The target is a hemophore-related protein from Mycobacteriaceae, possibly a single domain of it.

Target sequence: MNTTCSYSQVMGALNAQSPMAGASPAVQSVLGQFLEAPRDQRQRMAEGIAAQPANQPYLGLLQTVFDTCNNF

Starting minibinder sequence: SNTSIYFFIFFIAVLKALIKAERIFKALEKNGSGNTRYYKRIALAAVEEALDDVVDDIIERMKEEGEDDEVIEQLRRLREEDKELIKRYLSQ

The two are predicted to dock like this:
Amino acid sequence: MNTTCSYSQVMGALNAQSPMAGASPAVQSVLGQFLEAPRDQRQRMAEGIAAQPANQPYLGLLQTVFDTCNNF
Amino acid sequence: SNTSIYFFIFFIAVLKALIKAERIFKALEKNGSGNTRYYKRIALAAVEEALDDVVDDIIERMKEEGEDDEVIEQLRRLREEDKELIKRYLSQ
């Protein structure tokens, strides 16, 4: 997932989708680490998660977050 | 490396648990039953148990691959912090 948004913008967009998820210390910590990771590492992690069909709804949520984060 | 993927797997597991909990709680509030607090407490216990089961599985795999104990303890702390979040959300 390749984005130009800041962490604050991404968290704002996530909070709009799920306030509980946006308030989670685990989500805040790991999402922050994800955004700081090199682009090739982010791509590998996303491909690994996408290979498992059970993850699709949650990848869809993250896609919406990354698609809308510029509005925040 | 391998640490990054386990953190991301952990992140997805937490996201699943929190989104399901939030949807259940909203549905209980929308339906307005006289037992809403009781059912929220039951749902909380179920979410916490599911989160513990998933995180324990992830930690077991991390141990088998030789992950640092400090990294594993970080995941345990984050799990407990999320449990406290869920409790605060319900006691609003």

All structures and binding outcomes here are computational predictions, and none comes from an assay.

We begin with F11W, comparing it with the reference, meaning the best design so far, which for now is the starting one. Phe11, in the binder's first helix, rests against the target's Val27, Val30 and Leu62. Predicted affinity after the replacement is greatly reduced. The mutant finds no reliable binding arrangement, so there are no new contacts to read. Tryptophan's double ring is probably too large for this hydrophobic site.

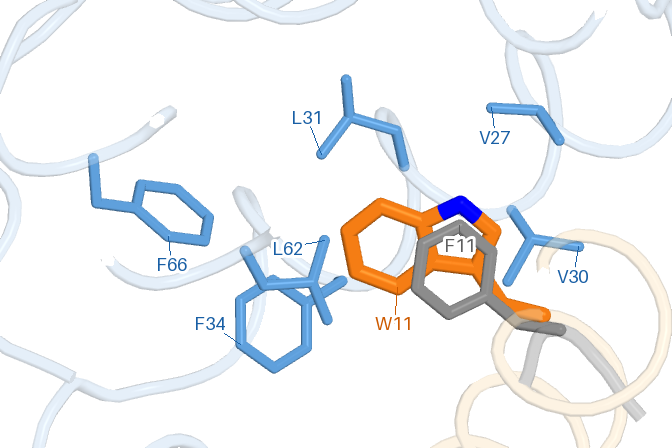
F11W beside target residues Val27, Val30 and Leu62, with the old side chain gray, the new one orange and the target's residues blue. Only one of the repeated predictions is pictured each time, with dashes for its possible hydrogen bonds; the text counts only contacts that most of the models share.

L85H takes us to the binder's third helix, where Leu85 lies against the target's Met20, Ala23 and Ser24. This mutant registers essentially no change from the reference in predicted binding. Histidine hydrogen-bonds to the backbone of Met20 and touches Ala23, Ser24 and Pro25. Its ring seems to fit, but the cost of taking a polar group out of water may cancel the benefit. Leucine stays.

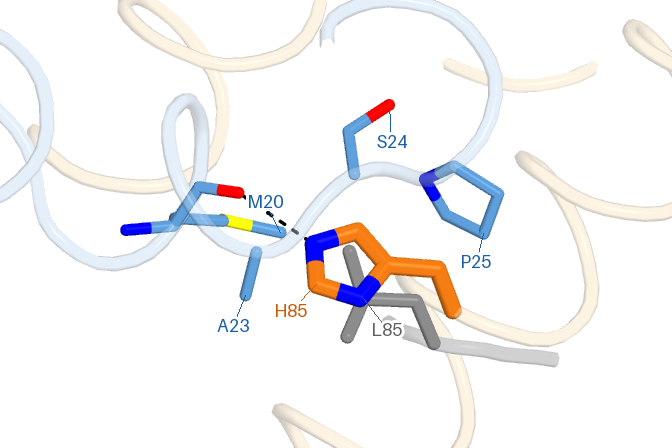
L85H with the target's Met20, Ala23, Ser24 and Pro25.

E22Q removes a charge from the binder's first helix. Glu22 hydrogen-bonds to the target's Ser18 and to the backbone of Met20, against which it also rests. Modelled binding under E22Q is impaired. Glutamine keeps all of these interactions, so the local contacts do not explain the decline. A charged carboxylate may simply accept hydrogen bonds more strongly than a neutral amide does.

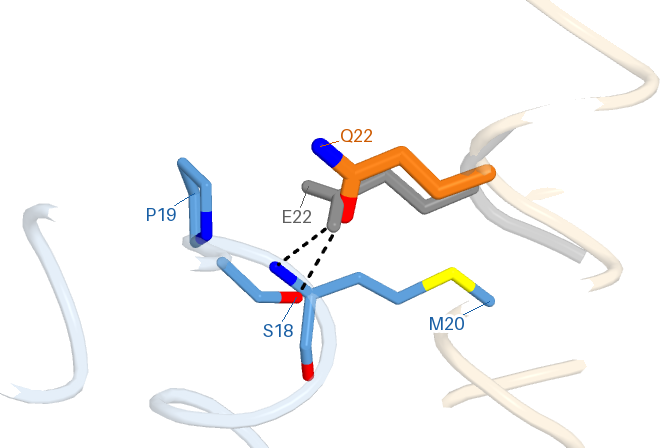
E22Q with the target's Ser18, Pro19 and Met20.

One helical turn earlier, I19F replaces the binder isoleucine that leans on the target's Tyr58. Against the target, this mutant is predicted to perform worse than the reference. Phenylalanine touches Ser18 and gives up Tyr58. Neighbouring aromatic rings do not automatically stack, and here a good hydrophobic contact appears to have been traded for a poorer one.

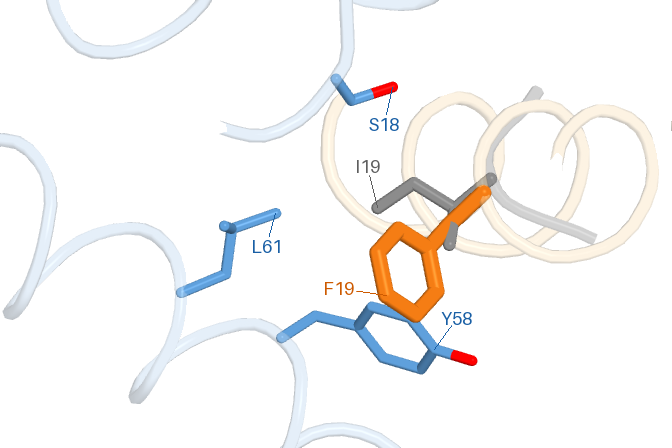
I19F with the target's Ser18, Tyr58 and Leu61.

Now consider D82Y in the third helix. The binder's Asp82 hydrogen-bonds to the target's Ser24 and to the backbone of Ala26. There is reason to expect that this replacement makes binding much weaker. No trustworthy complex emerges. Backbone NH groups near the start of a helix are natural partners for a short carboxylate, and tyrosine probably sacrifices that pairing while crowding the site.

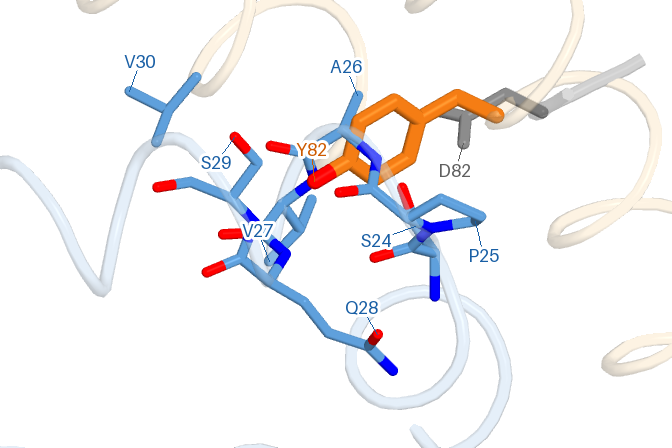
D82Y, laid onto the earlier design's pose, near the target's Ser24, Pro25 and Ala26.

F11L returns to the binder's Phe11 and its target neighbours Val27, Val30 and Leu62. Computed affinity after the replacement is improved, and this mutant becomes the reference. Leucine itself retains only Val27, but the binder's Phe8 gains the target's Ala46, and its Ile12 gains Asn55 and Leu59. A smaller side chain plausibly lets the helix settle better, which agrees with the tryptophan result. A residue can touch less and still serve the interface better.

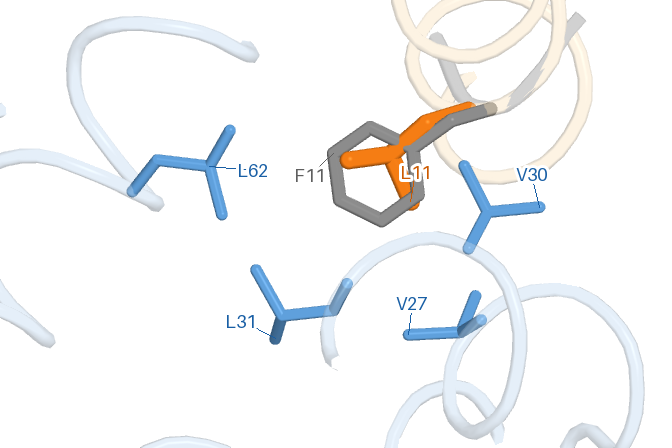
F11L with the target's Val27, Val30, Leu31 and Leu62.

F8V, made on this new reference, shrinks another ring in the first helix. The binder's Phe8 sits among the target's Phe34, Met45, Ala46, Ile49, Leu59 and Leu62. The prediction shows about the same binding as the reference. Valine holds on to Phe34, Met45 and Ile49 and loses the rest. The full ring therefore seems dispensable, perhaps because its extra reach comes with some crowding. The replacement is not adopted.

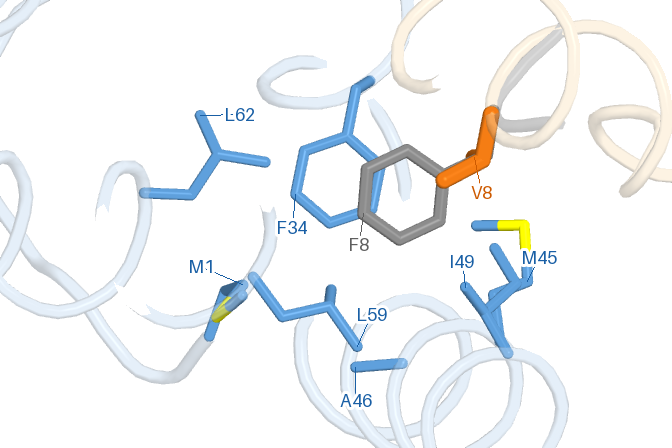
F8V among the target's Phe34, Met45, Ala46, Ile49, Leu59 and Leu62.

L15E puts a charge midway along the binder's first helix, where Leu15 now contacts the target's Val27 and Leu62. Binding under this replacement is predicted to be severely impaired. The mutant cannot be placed on the target with confidence. The likely cause is that glutamate must shed its water to enter a hydrophobic patch that offers no compensating polar partner.

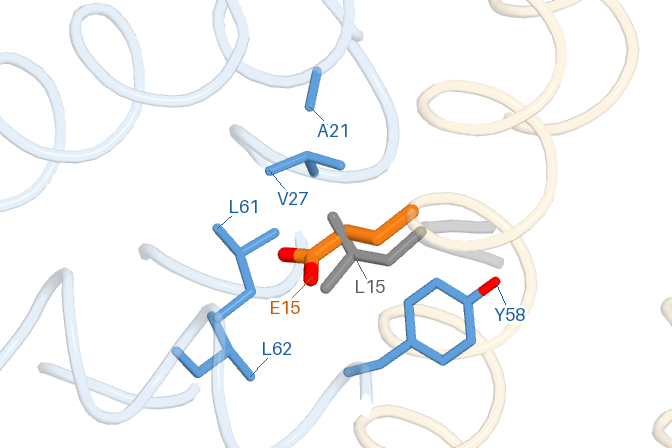
L15E with the target's Val27, Tyr58, Leu61 and Leu62.

F10L changes the binder's Phe10, which lies across Ala26 and Val30 of the target. The mutant fares worse than the reference in the computed comparison. Leucine still meets Val30 but no longer Ala26, suggesting that the broad ring covers this surface better. Notice that the same chemical swap has opposite predicted effects at adjacent positions 10 and 11, which point in different directions from the helix.

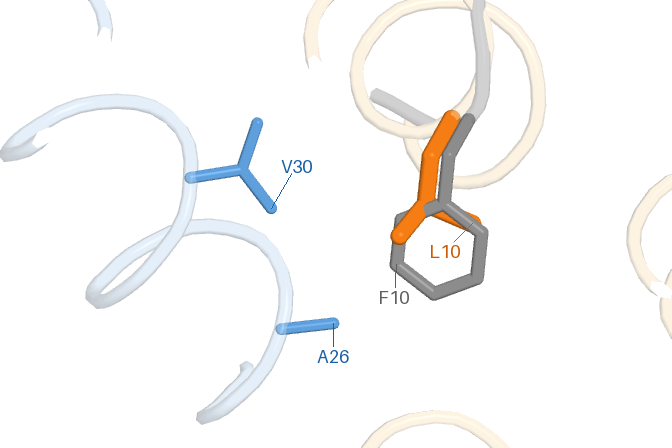
F10L with the target's Ala26 and Val30.

S4A lies in the loop before the binder's first helix. Ser4 hydrogen-bonds to the target's Gln41 and touches Met45. We can expect binding to be neither stronger nor weaker. Alanine only grazes those residues, so the hydrogen bond apparently contributes little, as is common at an exposed edge where water competes for the same groups. Serine is retained.

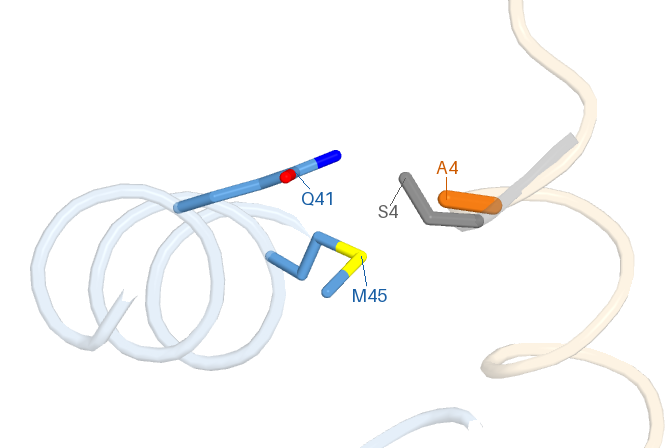
S4A with the target's Gln41 and Met45.

With L85F we revisit the binder's Leu85, set against the target's Met20, Ala23 and Ser24. Predicted affinity is improved, and the mutant takes over as the reference, carrying both F11L and L85F. Phenylalanine keeps those contacts and adds Pro25, while the binder's Leu18 and Leu90 pick up Ala21 and Met20, respectively. Some contacts lapse elsewhere, including the bond from Ser4 to Gln41. Histidine also reached Pro25 without a net gain, so the advantage probably comes from a ring that is larger and nonpolar.

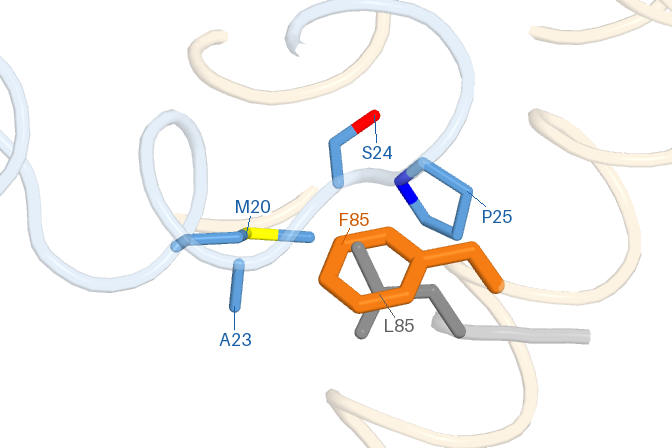
L85F with the target's Met20, Ala23, Ser24 and Pro25.

L11W tests tryptophan in this altered setting, where the binder's Leu11 touches the target's Val27. In the model, it is a large regression from the reference. Tryptophan reaches Val27, Val30, Leu31 and Leu62, but the binder's Phe8 loses Ala46 and Leu59, and its Ile9 loses Ile49. The bulky ring seems to wedge the neighbouring part of the helix away from the target. At position 11, the predicted preference runs from leucine through phenylalanine down to tryptophan, in order of increasing size.

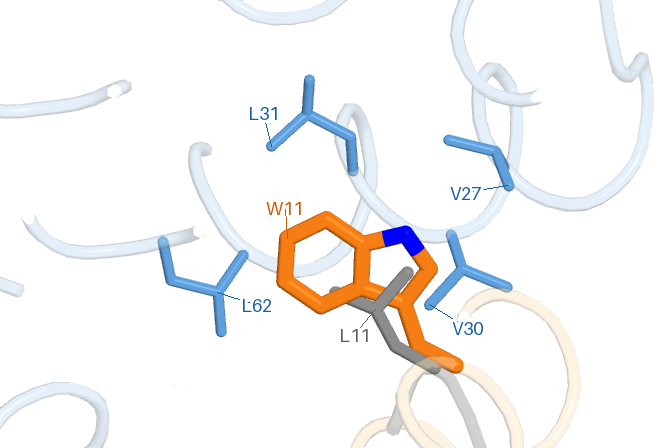
L11W with the target's Val27, Val30, Leu31 and Leu62.

D82L replaces the binder's Asp82, which in the current reference rests on the target's Ala26 without a steady hydrogen bond. Computed binding under D82L is impaired. Leucine touches Ala26 too, so the contacts alone do not account for the result. Taken with the tyrosine mutant, it suggests that this site prefers a small polar group able to pair with Ser24, as aspartate does in several other models.

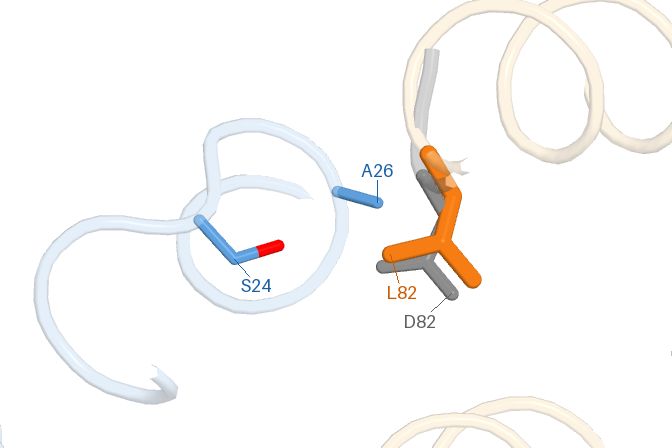
D82L with the target's Ser24 and Ala26.

S4L puts a larger hydrophobic group in the binder's opening loop, where Ser4 now touches only the target's Met45. This mutant is predicted to perform on par with the reference. Leucine likewise touches Met45 and finds no further partner. Since alanine also made little difference, the position seems too peripheral for its side chain to matter much, and serine remains.

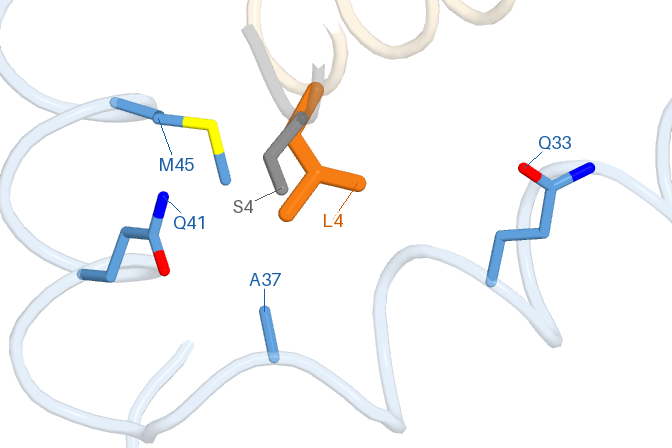
S4L with the target's Gln33, Ala37, Gln41 and Met45.

L90M is near the end of the binder's third helix, where Leu90 contacts the target's Met20. There is reason to expect weaker binding from this replacement. The new methionine makes no lasting contact with the target, and although the binder's Glu22 regains its hydrogen bonds to Ser18 and Met20, that evidently does not compensate. Branched leucine may stay in place more readily than a flexible, unbranched chain.

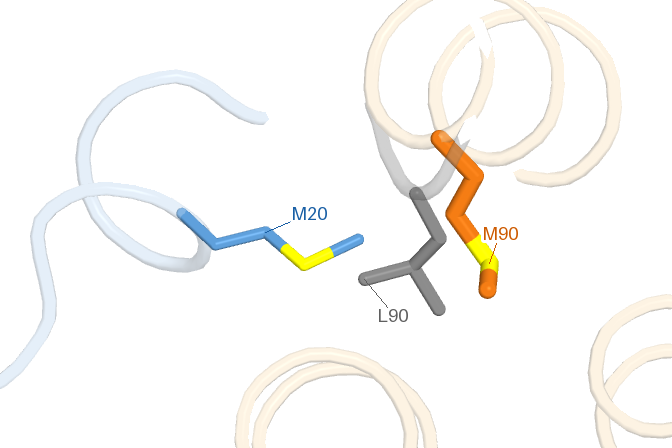
L90M with the target's Met20.

F8L returns to the binder's Phe8, still surrounded by the target's Phe34, Met45, Ala46, Ile49, Leu59 and Leu62. Modelled affinity after the replacement is improved, so F8L joins F11L and L85F in the reference. Leucine keeps Phe34, Met45, Ala46 and Ile49. Elsewhere, the binder's Thr3 hydrogen-bonds to the backbone of Gln33, Leu11 reaches Leu62, and Asp82 bonds to Ser24 again. Leucine may strike a balance, relieving the bulk of phenylalanine while filling space near Ala46 that valine leaves empty.

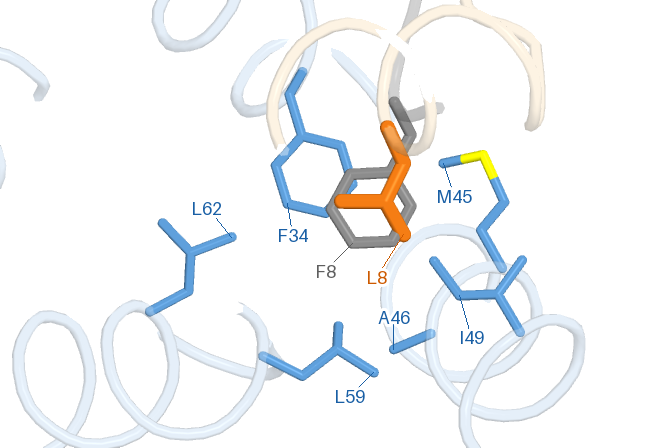
F8L among the target's Phe34, Met45, Ala46, Ile49, Leu59 and Leu62.

I5Y sits at the start of the binder's first helix, where Ile5 nestles against the target's Met45, Gly48 and Ile49. The prediction marks a regression from the reference. Tyrosine keeps Met45 and Ile49 but loses Gly48, and the hydrogen bond from the binder's Thr3 disappears. A compact side chain probably suits the shallow hollow over a glycine better than a long, rigid ring does.

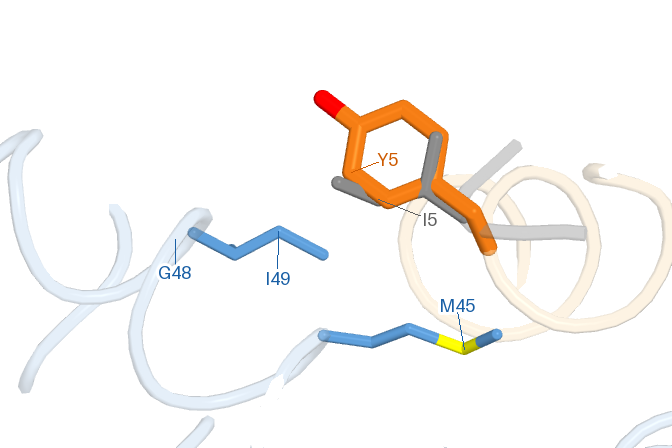
I5Y with the target's Met45, Gly48 and Ile49.

F7N makes a position in the first helix polar. The binder's Phe7 lies against the target's Val30 and Gln33. Predicted binding under F7N is preserved. Asparagine gives up Val30 and hydrogen-bonds to Gln33, apparently an even exchange at a site that can use either kind of chemistry. With no clear gain, phenylalanine stays.

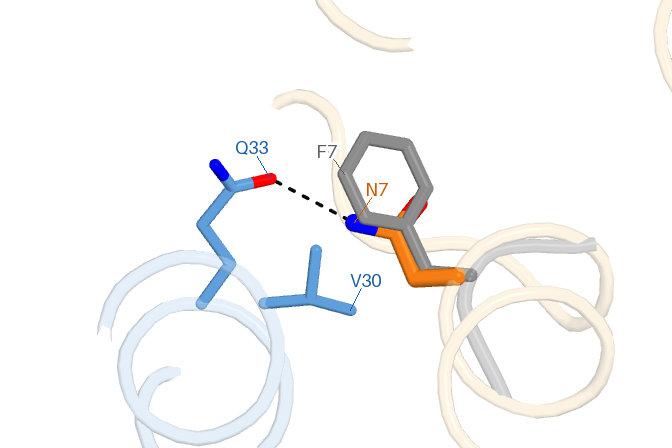
F7N with the target's Val30 and Gln33.

The best design overall carries F8L, F11L and L85F. It is predicted to bind far better than the starting design, and its interface is modelled with confidence.

Final minibinder sequence: SNTSIYFLIFLIAVLKALIKAERIFKALEKNGSGNTRYYKRIALAAVEEALDDVVDDIIERMKEEGEDDEVIEQLRRLREEDKEFIKRYLSQ

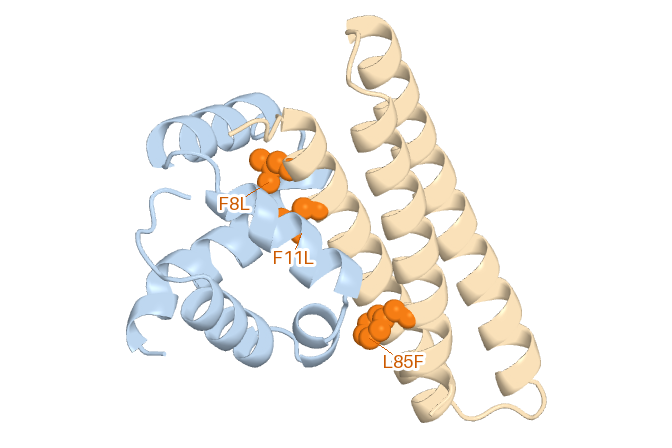
The whole final complex, with the target pale blue, the binder pale orange and the side chains that differ from the start shown as orange spheres.

For this target, the predictions favor a first helix with a hydrophobic face of moderately sized side chains. Leucine suits binder position 8, against the target's Phe34, Met45, Ala46 and Ile49, and positions 11 and 15, against Val27 and Leu62. Around this core, the favored residues are isoleucine at position 5 over Gly48, isoleucine at 19 on Tyr58, and phenylalanine at 10 on Val30.

A second patch centres on the target's Met20 through Ala26. Here the predictions favor a nonpolar ring at binder position 85, leucine at 90, and acidic residues at 22 and 82, within reach of the target's serines and backbone. Position 4 tolerates every side chain tried, and position 7 accepts either a ring or a hydrogen-bonding amide.

The changes to avoid most, by these predictions, are tryptophan at 11, a negative charge at 15 and a bulky ring at 82. Aromatic replacements at 5 and 19 are also disfavored. Throughout, a side chain that fits its site and lets its neighbours seat well is a better prospect than one that merely touches more of the target.